The target is a GIY-YIG nuclease family protein from Bacteroidota. Its binding site spans a stretch of β-strand and the neighboring helices, and the binder is an antibody Fv.

Target sequence: MYFAYVIQCINFPDYFYKGHCENLEVRLKQHNSLKTKSNKHYAPFRIVYFEPFDTRDQAILKEKYWKTGAGRRYLQKILITVP

Starting Fv: VH: QVQLVQSGAEVKKPGSSVKVSCKASGGSFYNRAVGWVRQAPGQGLEWVGSVLAILDITNYARKFQGRVTITADKSSNIAYMELTSLRFEDTAVYYCARALGNYIIGDDGGIAGPLDVWGQGTTVTVSS VL: QSALTQPPSASGSPGQSVTISCTGTYNDIGRYNLVSWYQQHAGKVPKLMIFEVNRRPSGVPDRFSGSKSGNTASLTVSGLQAEDEADYYCSSPSDDDDADVFGGGTKLTVL

Computed backbone of the complex, before any changes:
């Protein structure tokens, strides 16, 4: 079982990180342990969205979609509220 | 193809409790949110609560806080809703449903999600 | 009383369009882009017709569409057919209830 996920920075709510993993809680702990160089300055994080997939390639494709302009706009539409 | 099958109809006395089960086949509850929705006779839909077992998150409608417990069993693929201190107005059909996606939103991290697969419903009648 | 306000009834003739409104507050429909619409025929279980304001699940015809503006969401049923006669419910997350909330429902009659 694989997951594509979106995490939100608790202290900077407009910052989102997109990824894939086999274990959501383990991956979240890695992000929050300040050992992930790409986003260590934005910890702590919380999970705000995820989808389960049968294969790693499916999860990777979803992650890649979210990292496109269209995917980013989609996530902002569903995850970012009007102030 | 996921199907949700609920336990059978129940007749209960005021002040007692009911526990409704919901079993998934062809899919899993563990990694998807399960919602519980009720409908009193001739009335609309009313959200009761939800569980997302993989993250150990539950949330309940304010109206039911303190009287409802919603759980999901990882190994059996069965979700449960228990409602205590039953009243006449708790007479309703109780539905379980699986969320289309897993949204964890709001400041308190509440479970949200559109409910795409529904169980057949469980009629609970509270009468003396 | 329902957290989201829907008209209790709506009607239209075959082939026409009908729009059902769903009005909430800045703490539910105004805040979230997660409005859903459910169709329920008499004696049947609800069916998801619209999610995320304007998306259709697989198998739902494109004559069903959704939108929102401010605190009000709308379901539009175009090319109205007899089979569309049903009760329709909107839903949204709500900060006021720390939960999802439903509208009171709209009975759609096809004339």

All structures and binding outcomes here are computational estimates, and none has been measured. H: and L: mark heavy- and light-chain residues, numbered sequentially along each chain rather than by an antibody scheme. Residues without a prefix belong to the target.

In the starting model, CDR-H3 lies along the target strand from R46 to F50, while CDR-H1 and CDR-H2 cover F3, I47, F50 and P52. The light chain meets the helix bearing Y74, K77 and I78, and the tail beyond it. Each variant is compared with the baseline, the best design up to that point, beginning with the starting Fv.

H:I104S + H:I105Y likely disfavors complex formation, and strongly. In the baseline, H:I104 of CDR-H3 packs against I47, V48 and F50 and shares a backbone hydrogen bond with V48, while H:I105 only grazes R46. The variant cannot be placed reliably on the target. A small, polar serine would leave that hydrophobic patch poorly covered, though the bulky tyrosine may also contribute.

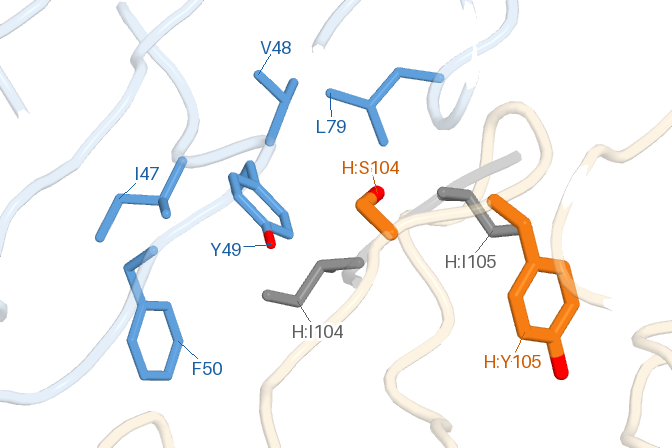
H:I104S + H:I105Y near I47, V48 and F50, with old side chains in gray, new ones in orange and target residues in blue. Dashes in these pictures mark polar contacts in a single prediction; the text follows the consensus of the predictions, so the two can differ.

When H:G106E + L:R31S + L:N54A + L:R55F is introduced into the baseline, predicted binding declines sharply. No dependable pose emerges. The original residues supply a backbone hydrogen bond from H:G106 to R46, packing of L:R31 on T81, a slight touch of L:N54 on K77 and a hydrogen bond from L:R55 to Y74. Glutamate might complement R46 in charge, but it may also forbid a loop shape that glycine allows. The four effects cannot be separated.

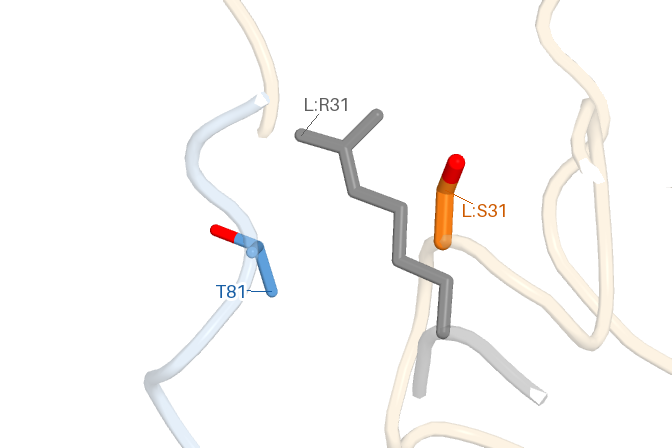
L:R31S beside T81.

Note: H:N31V + H:R32Y is expected to strengthen the complex with the target. These CDR-H1 positions keep their partners, with H:V31 on F3 and P52 and H:Y32 on P52. Phenylalanine and proline offer nonpolar surfaces, which valine and an aromatic ring plausibly suit better than an amide and a charged group do. Both changes enter the baseline.

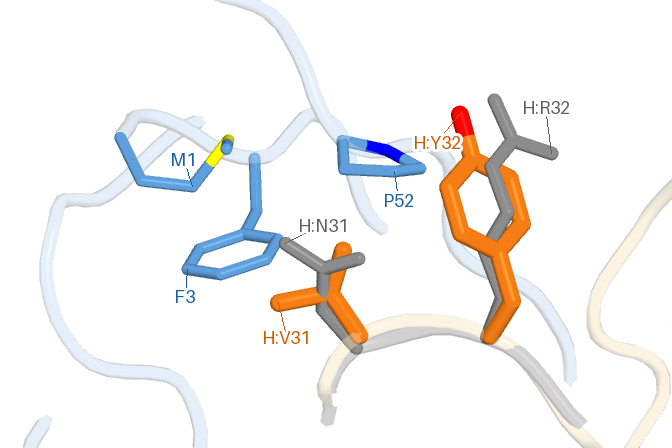
H:N31V + H:R32Y with M1, F3 and P52.

There is reason to expect that H:S28G + H:I54L + H:L55S + H:N102V makes binding much weaker. H:S28 has no stable contact, but the other three surround F50. In CDR-H2, H:I54 packs on F3 and F50, and H:L55 on L24, I47 and F50. H:N102 both packs on F50 and pairs with its backbone. The variant has no reliable pose, perhaps because so much of this cluster is disturbed at once.

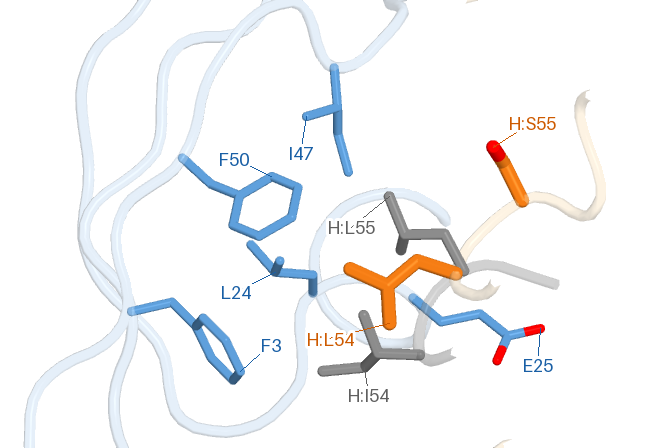
H:I54L + H:L55S among F3, L24, I47 and F50.

H:V31I + L:E52V likely disfavors complex formation. The larger H:I31 keeps F3 and P52 and also reaches M1. In CDR-L2, L:V52 gives up the glutamate's hydrogen bond and packing with Y74 and lies against K77 and I78, while L:R55 gains packing on Y74. With gains and losses on the same variant, the contacts do not establish which change is responsible.

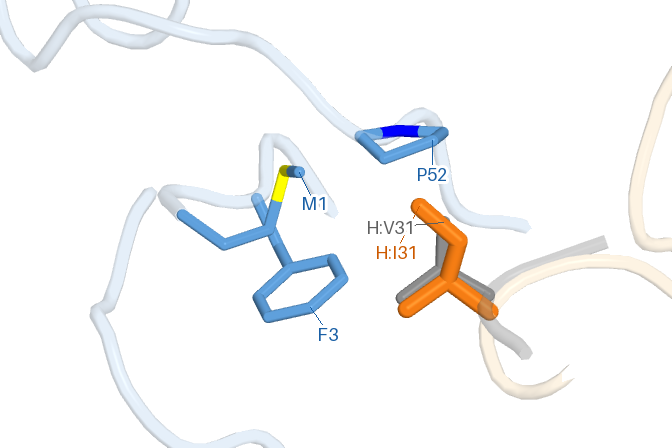
H:V31I next to M1, F3 and P52.

When H:N102K + H:I104V + L:N33D + L:L34V is introduced, modelled binding falls steeply. The pose shifts. H:K102 forms a salt bridge with E51 and a hydrogen bond to Y74, but the backbone pairing with F50 passes to H:Y103. H:V104 leaves I47, V48 and F50 for Y49 and L79. L:D33 loses the hydrogen bond to the K77 backbone, and position L:34 still only brushes I78. CDR-H3 appears to slip along the strand, at a cost the new salt bridge does not repay.

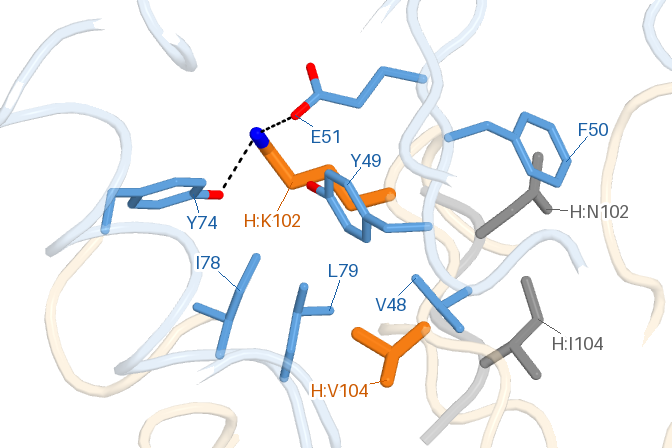
H:I104V + H:N102K near Y49, F50, E51 and Y74, with the old binder laid onto the new pose.

Note: H:Y103G + L:R55K is expected to weaken the complex considerably. H:Y103 packs on Y49 and I78, whereas H:G103 loses that packing and takes over the backbone pairing with F50 from H:N102. The pose moves, H:I104 lets go of I47, and L:K55 fails to keep the arginine's hydrogen bond to Y74. A flexible glycine may let the loop settle out of register, although the lysine's share is unknown.

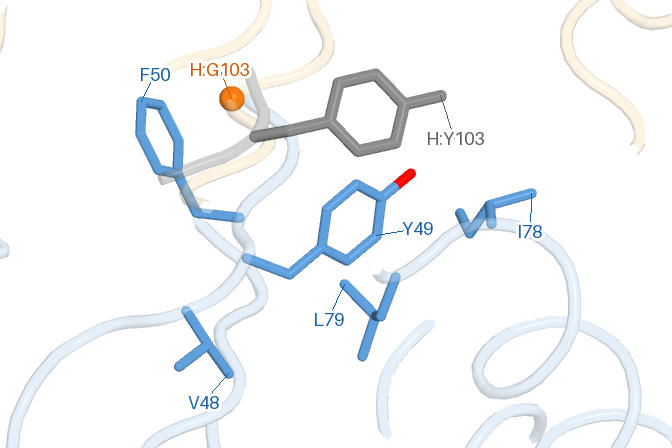
H:Y103G near Y49, F50 and I78.

There is reason to expect that H:F29L + H:A33I makes binding stronger. Neither CDR-H1 position holds a steady target contact before or after, and the only gain is distant packing of L:R55 on Y74. The contacts do not explain the result, though an indirect effect on the loop's shape is possible. The pair is carried forward.

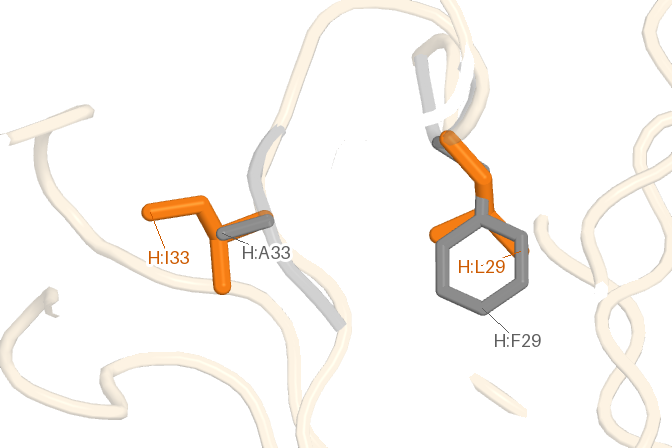
H:F29L + H:A33I, with no target residue close enough to be drawn.

H:Y32W + H:L55K + H:I104P + L:G30K likely disfavors complex formation to a large degree. The model finds no convincing placement. Proline at H:104 lacks the backbone NH used in strand pairing, a probable liability opposite V48. Lysine at H:55 could approach E25 but brings charge to the leucine's seat on I47 and F50. The other two changes enlarge the ring on P52 and replace a glycine that scarcely reaches V82.

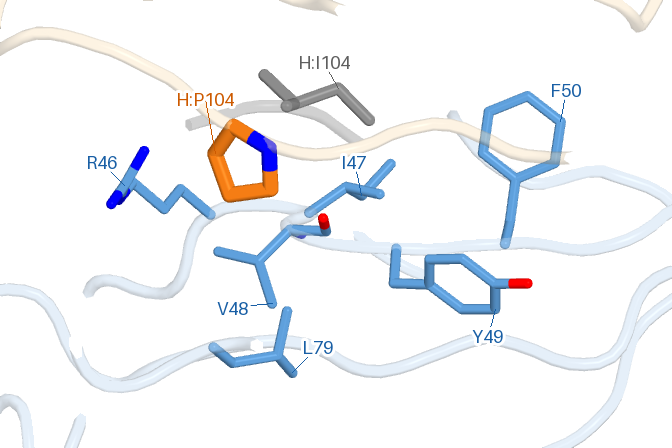
H:I104P against I47, V48 and F50, with the variant laid onto the earlier design's pose.

When H:G101H + H:Y103N + L:R55L + L:D100M is introduced, predicted binding improves. H:G101 hardly reaches Y49, but H:H101 packs on it and hydrogen-bonds to both Y49 and Y74. H:N103 still packs on Y49. L:L55 loses the arginine's hold on Y74, and position L:100 remains without a steady contact. Nearby, L:R31 trades T81 and V82 for I80, which L:Y32 also meets. The histidine is a plausible source of the gain, since its polar ring suits a pair of tyrosines, but it is not tested alone. All four changes join the baseline.

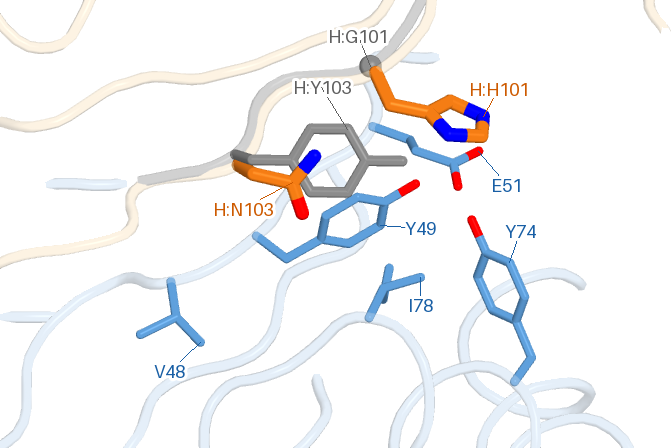
H:Y103N + H:G101H with Y49, Y74 and I78.

Note: H:L55Q + H:N102S is expected to weaken the complex greatly. H:L55 now packs on L24, E25, I47 and F50, and H:N102 still packs on and pairs with F50. No trustworthy pose remains after the changes. Glutamine makes a largely hydrophobic contact polar and serine offers less surface, so either could loosen the grip on F50.

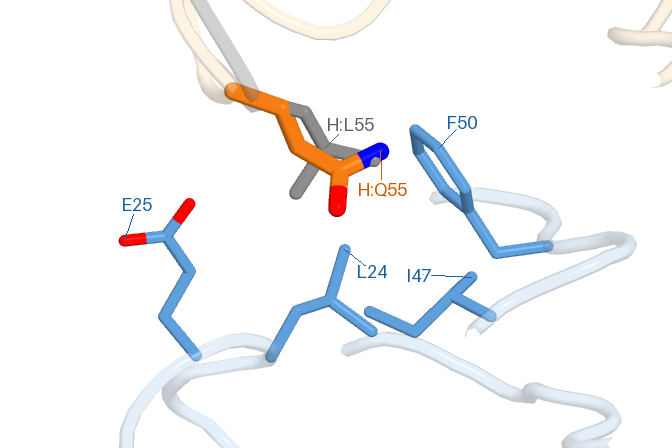
H:L55Q among L24, E25, I47 and F50, with the variant laid onto the earlier design's pose.

There is reason to expect that H:N103L + L:E52I makes binding neither stronger nor weaker. H:L103 keeps Y49 and adds I78. L:I52 loses the hydrogen bond to Y74 but packs on Y74, K77 and I78 and retains a backbone hydrogen bond to K77. CDR-L1 moves its contacts from I80 toward T81, V82 and P83. Added packing may offset the lost bond, which appears dispensable in this setting. The baseline is unchanged.

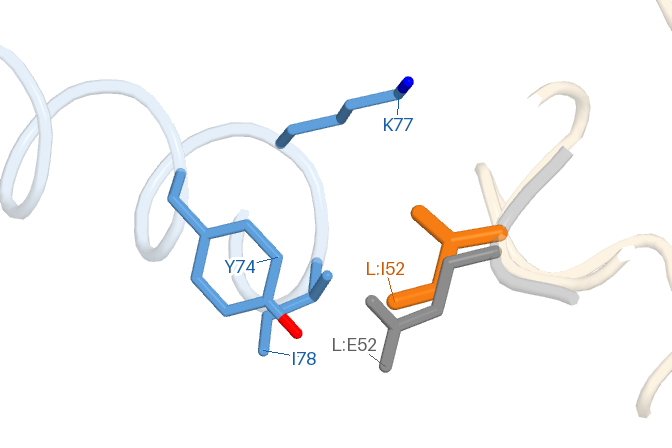
L:E52I beside Y74, K77 and I78.

H:L55M + H:I104V + H:I105F + L:Y32D likely disfavors complex formation by a wide margin. No well-defined pose is found. Methionine and valine remain hydrophobic but reshape the two side chains that share I47 and F50, hinting that hydrophobicity alone is insufficient. The variant also adds bulk near R46 and swaps the ring on I80 for a charge, so the cause is uncertain.

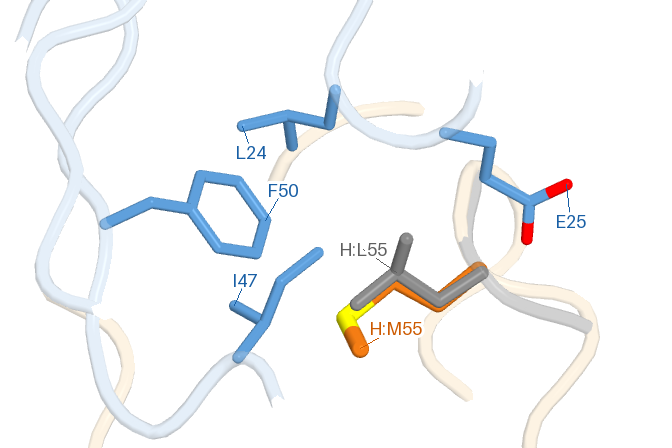
H:L55M near L24, E25, I47 and F50, with the variant laid onto the earlier design's pose.

When H:V31M + H:N103D + H:I104Q + L:E52I is introduced, computed binding drops markedly. The Fv has no reliable placement. L:E52I is tolerated alongside H:N103L, which points toward the heavy-chain changes. These put a polar amide on the I47, V48 and F50 patch, a charge against Y49, and a longer side chain where valine fits M1, F3 and P52.

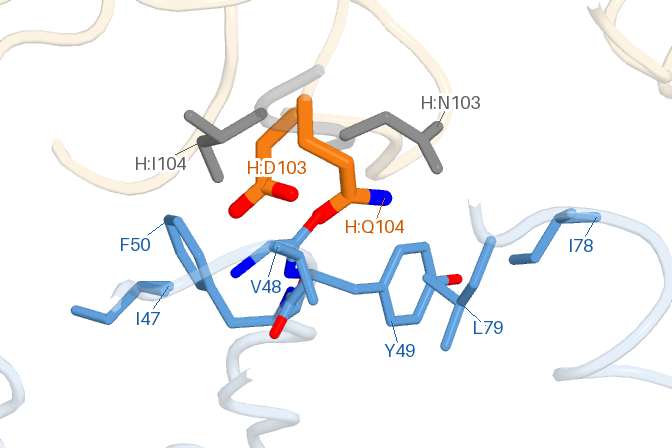
H:I104Q + H:N103D along I47, V48, Y49 and F50, with the variant laid onto the earlier design's pose.

Note: H:L55I + H:I104N is expected to weaken the complex substantially. Both original residues pack on I47 and F50, and without them the pose becomes uncertain. Asparagine is a poor chemical match for that surface, while isoleucine branches closer to the backbone than leucine and may fit the H:55 site differently.

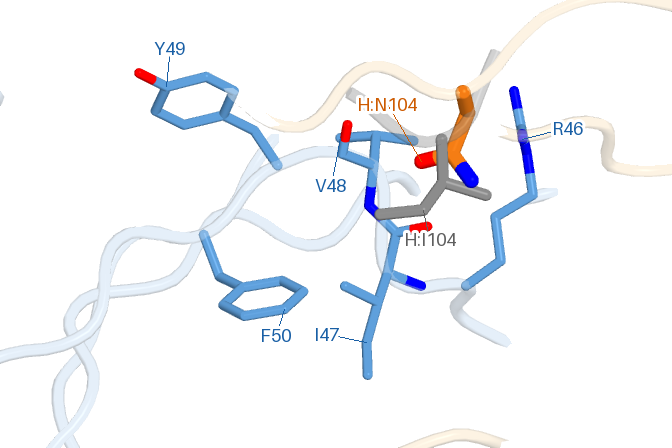
H:I104N facing I47, V48 and F50, with the variant laid onto the earlier design's pose.

There is reason to expect that H:Y32L + H:N102D + L:R31G + L:Y32W makes binding far weaker. The model yields no credible pose. The changes remove the aromatic ring on P52, alter both CDR-L1 residues on I80 and put a negative charge at the position paired with F50. Repulsion from nearby E51 is conceivable, but neutral and positive replacements at H:102 also occur in much poorer variants, so charge is unlikely to be the whole explanation.

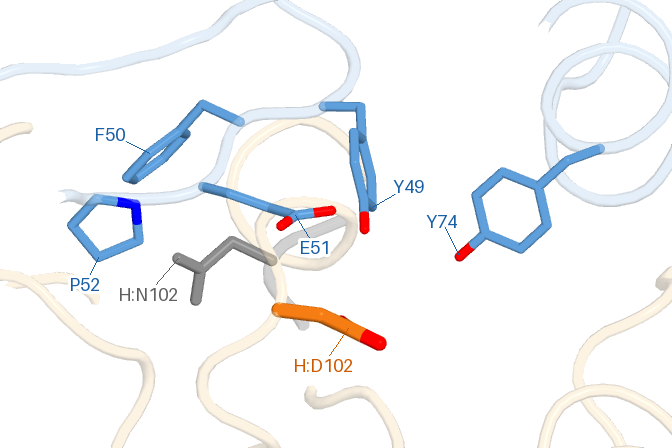
H:N102D near F50, E51 and P52, with the variant laid onto the earlier design's pose.

H:V31T + H:N103Y + H:I104L + L:M100S likely disfavors complex formation severely. The local contacts change little: H:T31 loses only M1, H:Y103 stays on Y49, H:L104 keeps the isoleucine's contacts, and L:S100 has no steady partner. Elsewhere, however, H:L55 loses L24 and F50, and H:N102 loses its backbone pairing with F50. Small differences in shape may unsettle the neighbors around F50, though no single change can be blamed.

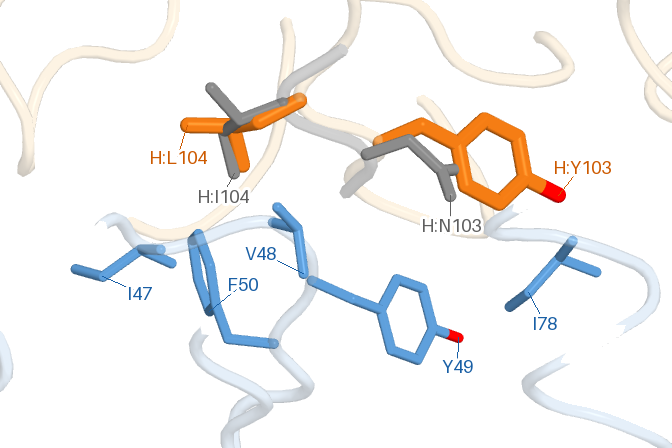
H:I104L + H:N103Y with I47, V48, Y49 and F50.

The best design overall carries H:F29L + H:N31V + H:R32Y + H:A33I + H:G101H + H:Y103N + L:R55L + L:D100M. It is predicted to bind far better than the starting Fv, with a confidently modelled interface.

Final Fv: VH: QVQLVQSGAEVKKPGSSVKVSCKASGGSLYVYIVGWVRQAPGQGLEWVGSVLAILDITNYARKFQGRVTITADKSSNIAYMELTSLRFEDTAVYYCARALHNNIIGDDGGIAGPLDVWGQGTTVTVSS VL: QSALTQPPSASGSPGQSVTISCTGTYNDIGRYNLVSWYQQHAGKVPKLMIFEVNLRPSGVPDRFSGSKSGNTASLTVSGLQAEDEADYYCSSPSDDDDAMVFGGGTKLTVL

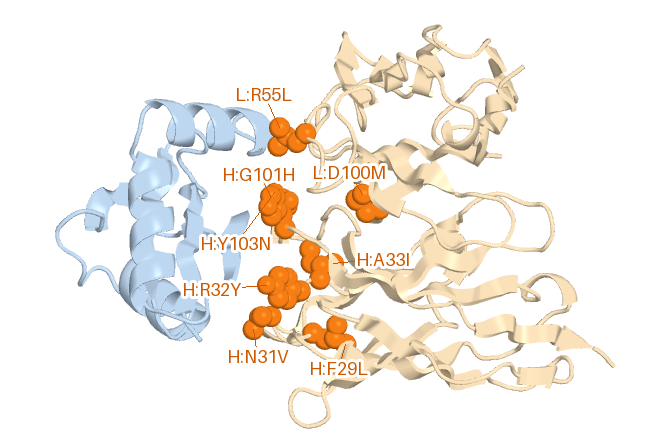
The whole final complex, with the target in pale blue, the binder in pale orange and side chains that differ from the start as orange spheres.

The predictions favor a binder that pairs with the target strand and covers its hydrophobic face. H:N102 and H:I104 hold the backbone register at F50 and V48, while H:L52, H:I54, H:L55 and H:I104 pack around F50, with the last two also covering I47. Asparagine at H:102, isoleucine at H:104 and leucine at H:55 are the safest choices. Every variant replacing any of them is predicted to be far worse, even with conservative substitutions, although each includes other changes.

Around this core, the models favor a compact nonpolar residue at H:31 for M1, F3 and P52, an aromatic at H:32 on P52, and histidine at H:101 to bridge Y49 and Y74. Position H:103 accommodates tyrosine, asparagine or leucine against Y49, depending on context. The light chain covers Y74, K77, I78 and I80 and appears more adaptable, with either glutamate or isoleucine workable at L:52. The predictions argue against polar or charged groups on the I47 and F50 patch, proline or glycine in the strand-pairing segment of CDR-H3, and new contacts gained at the expense of its register.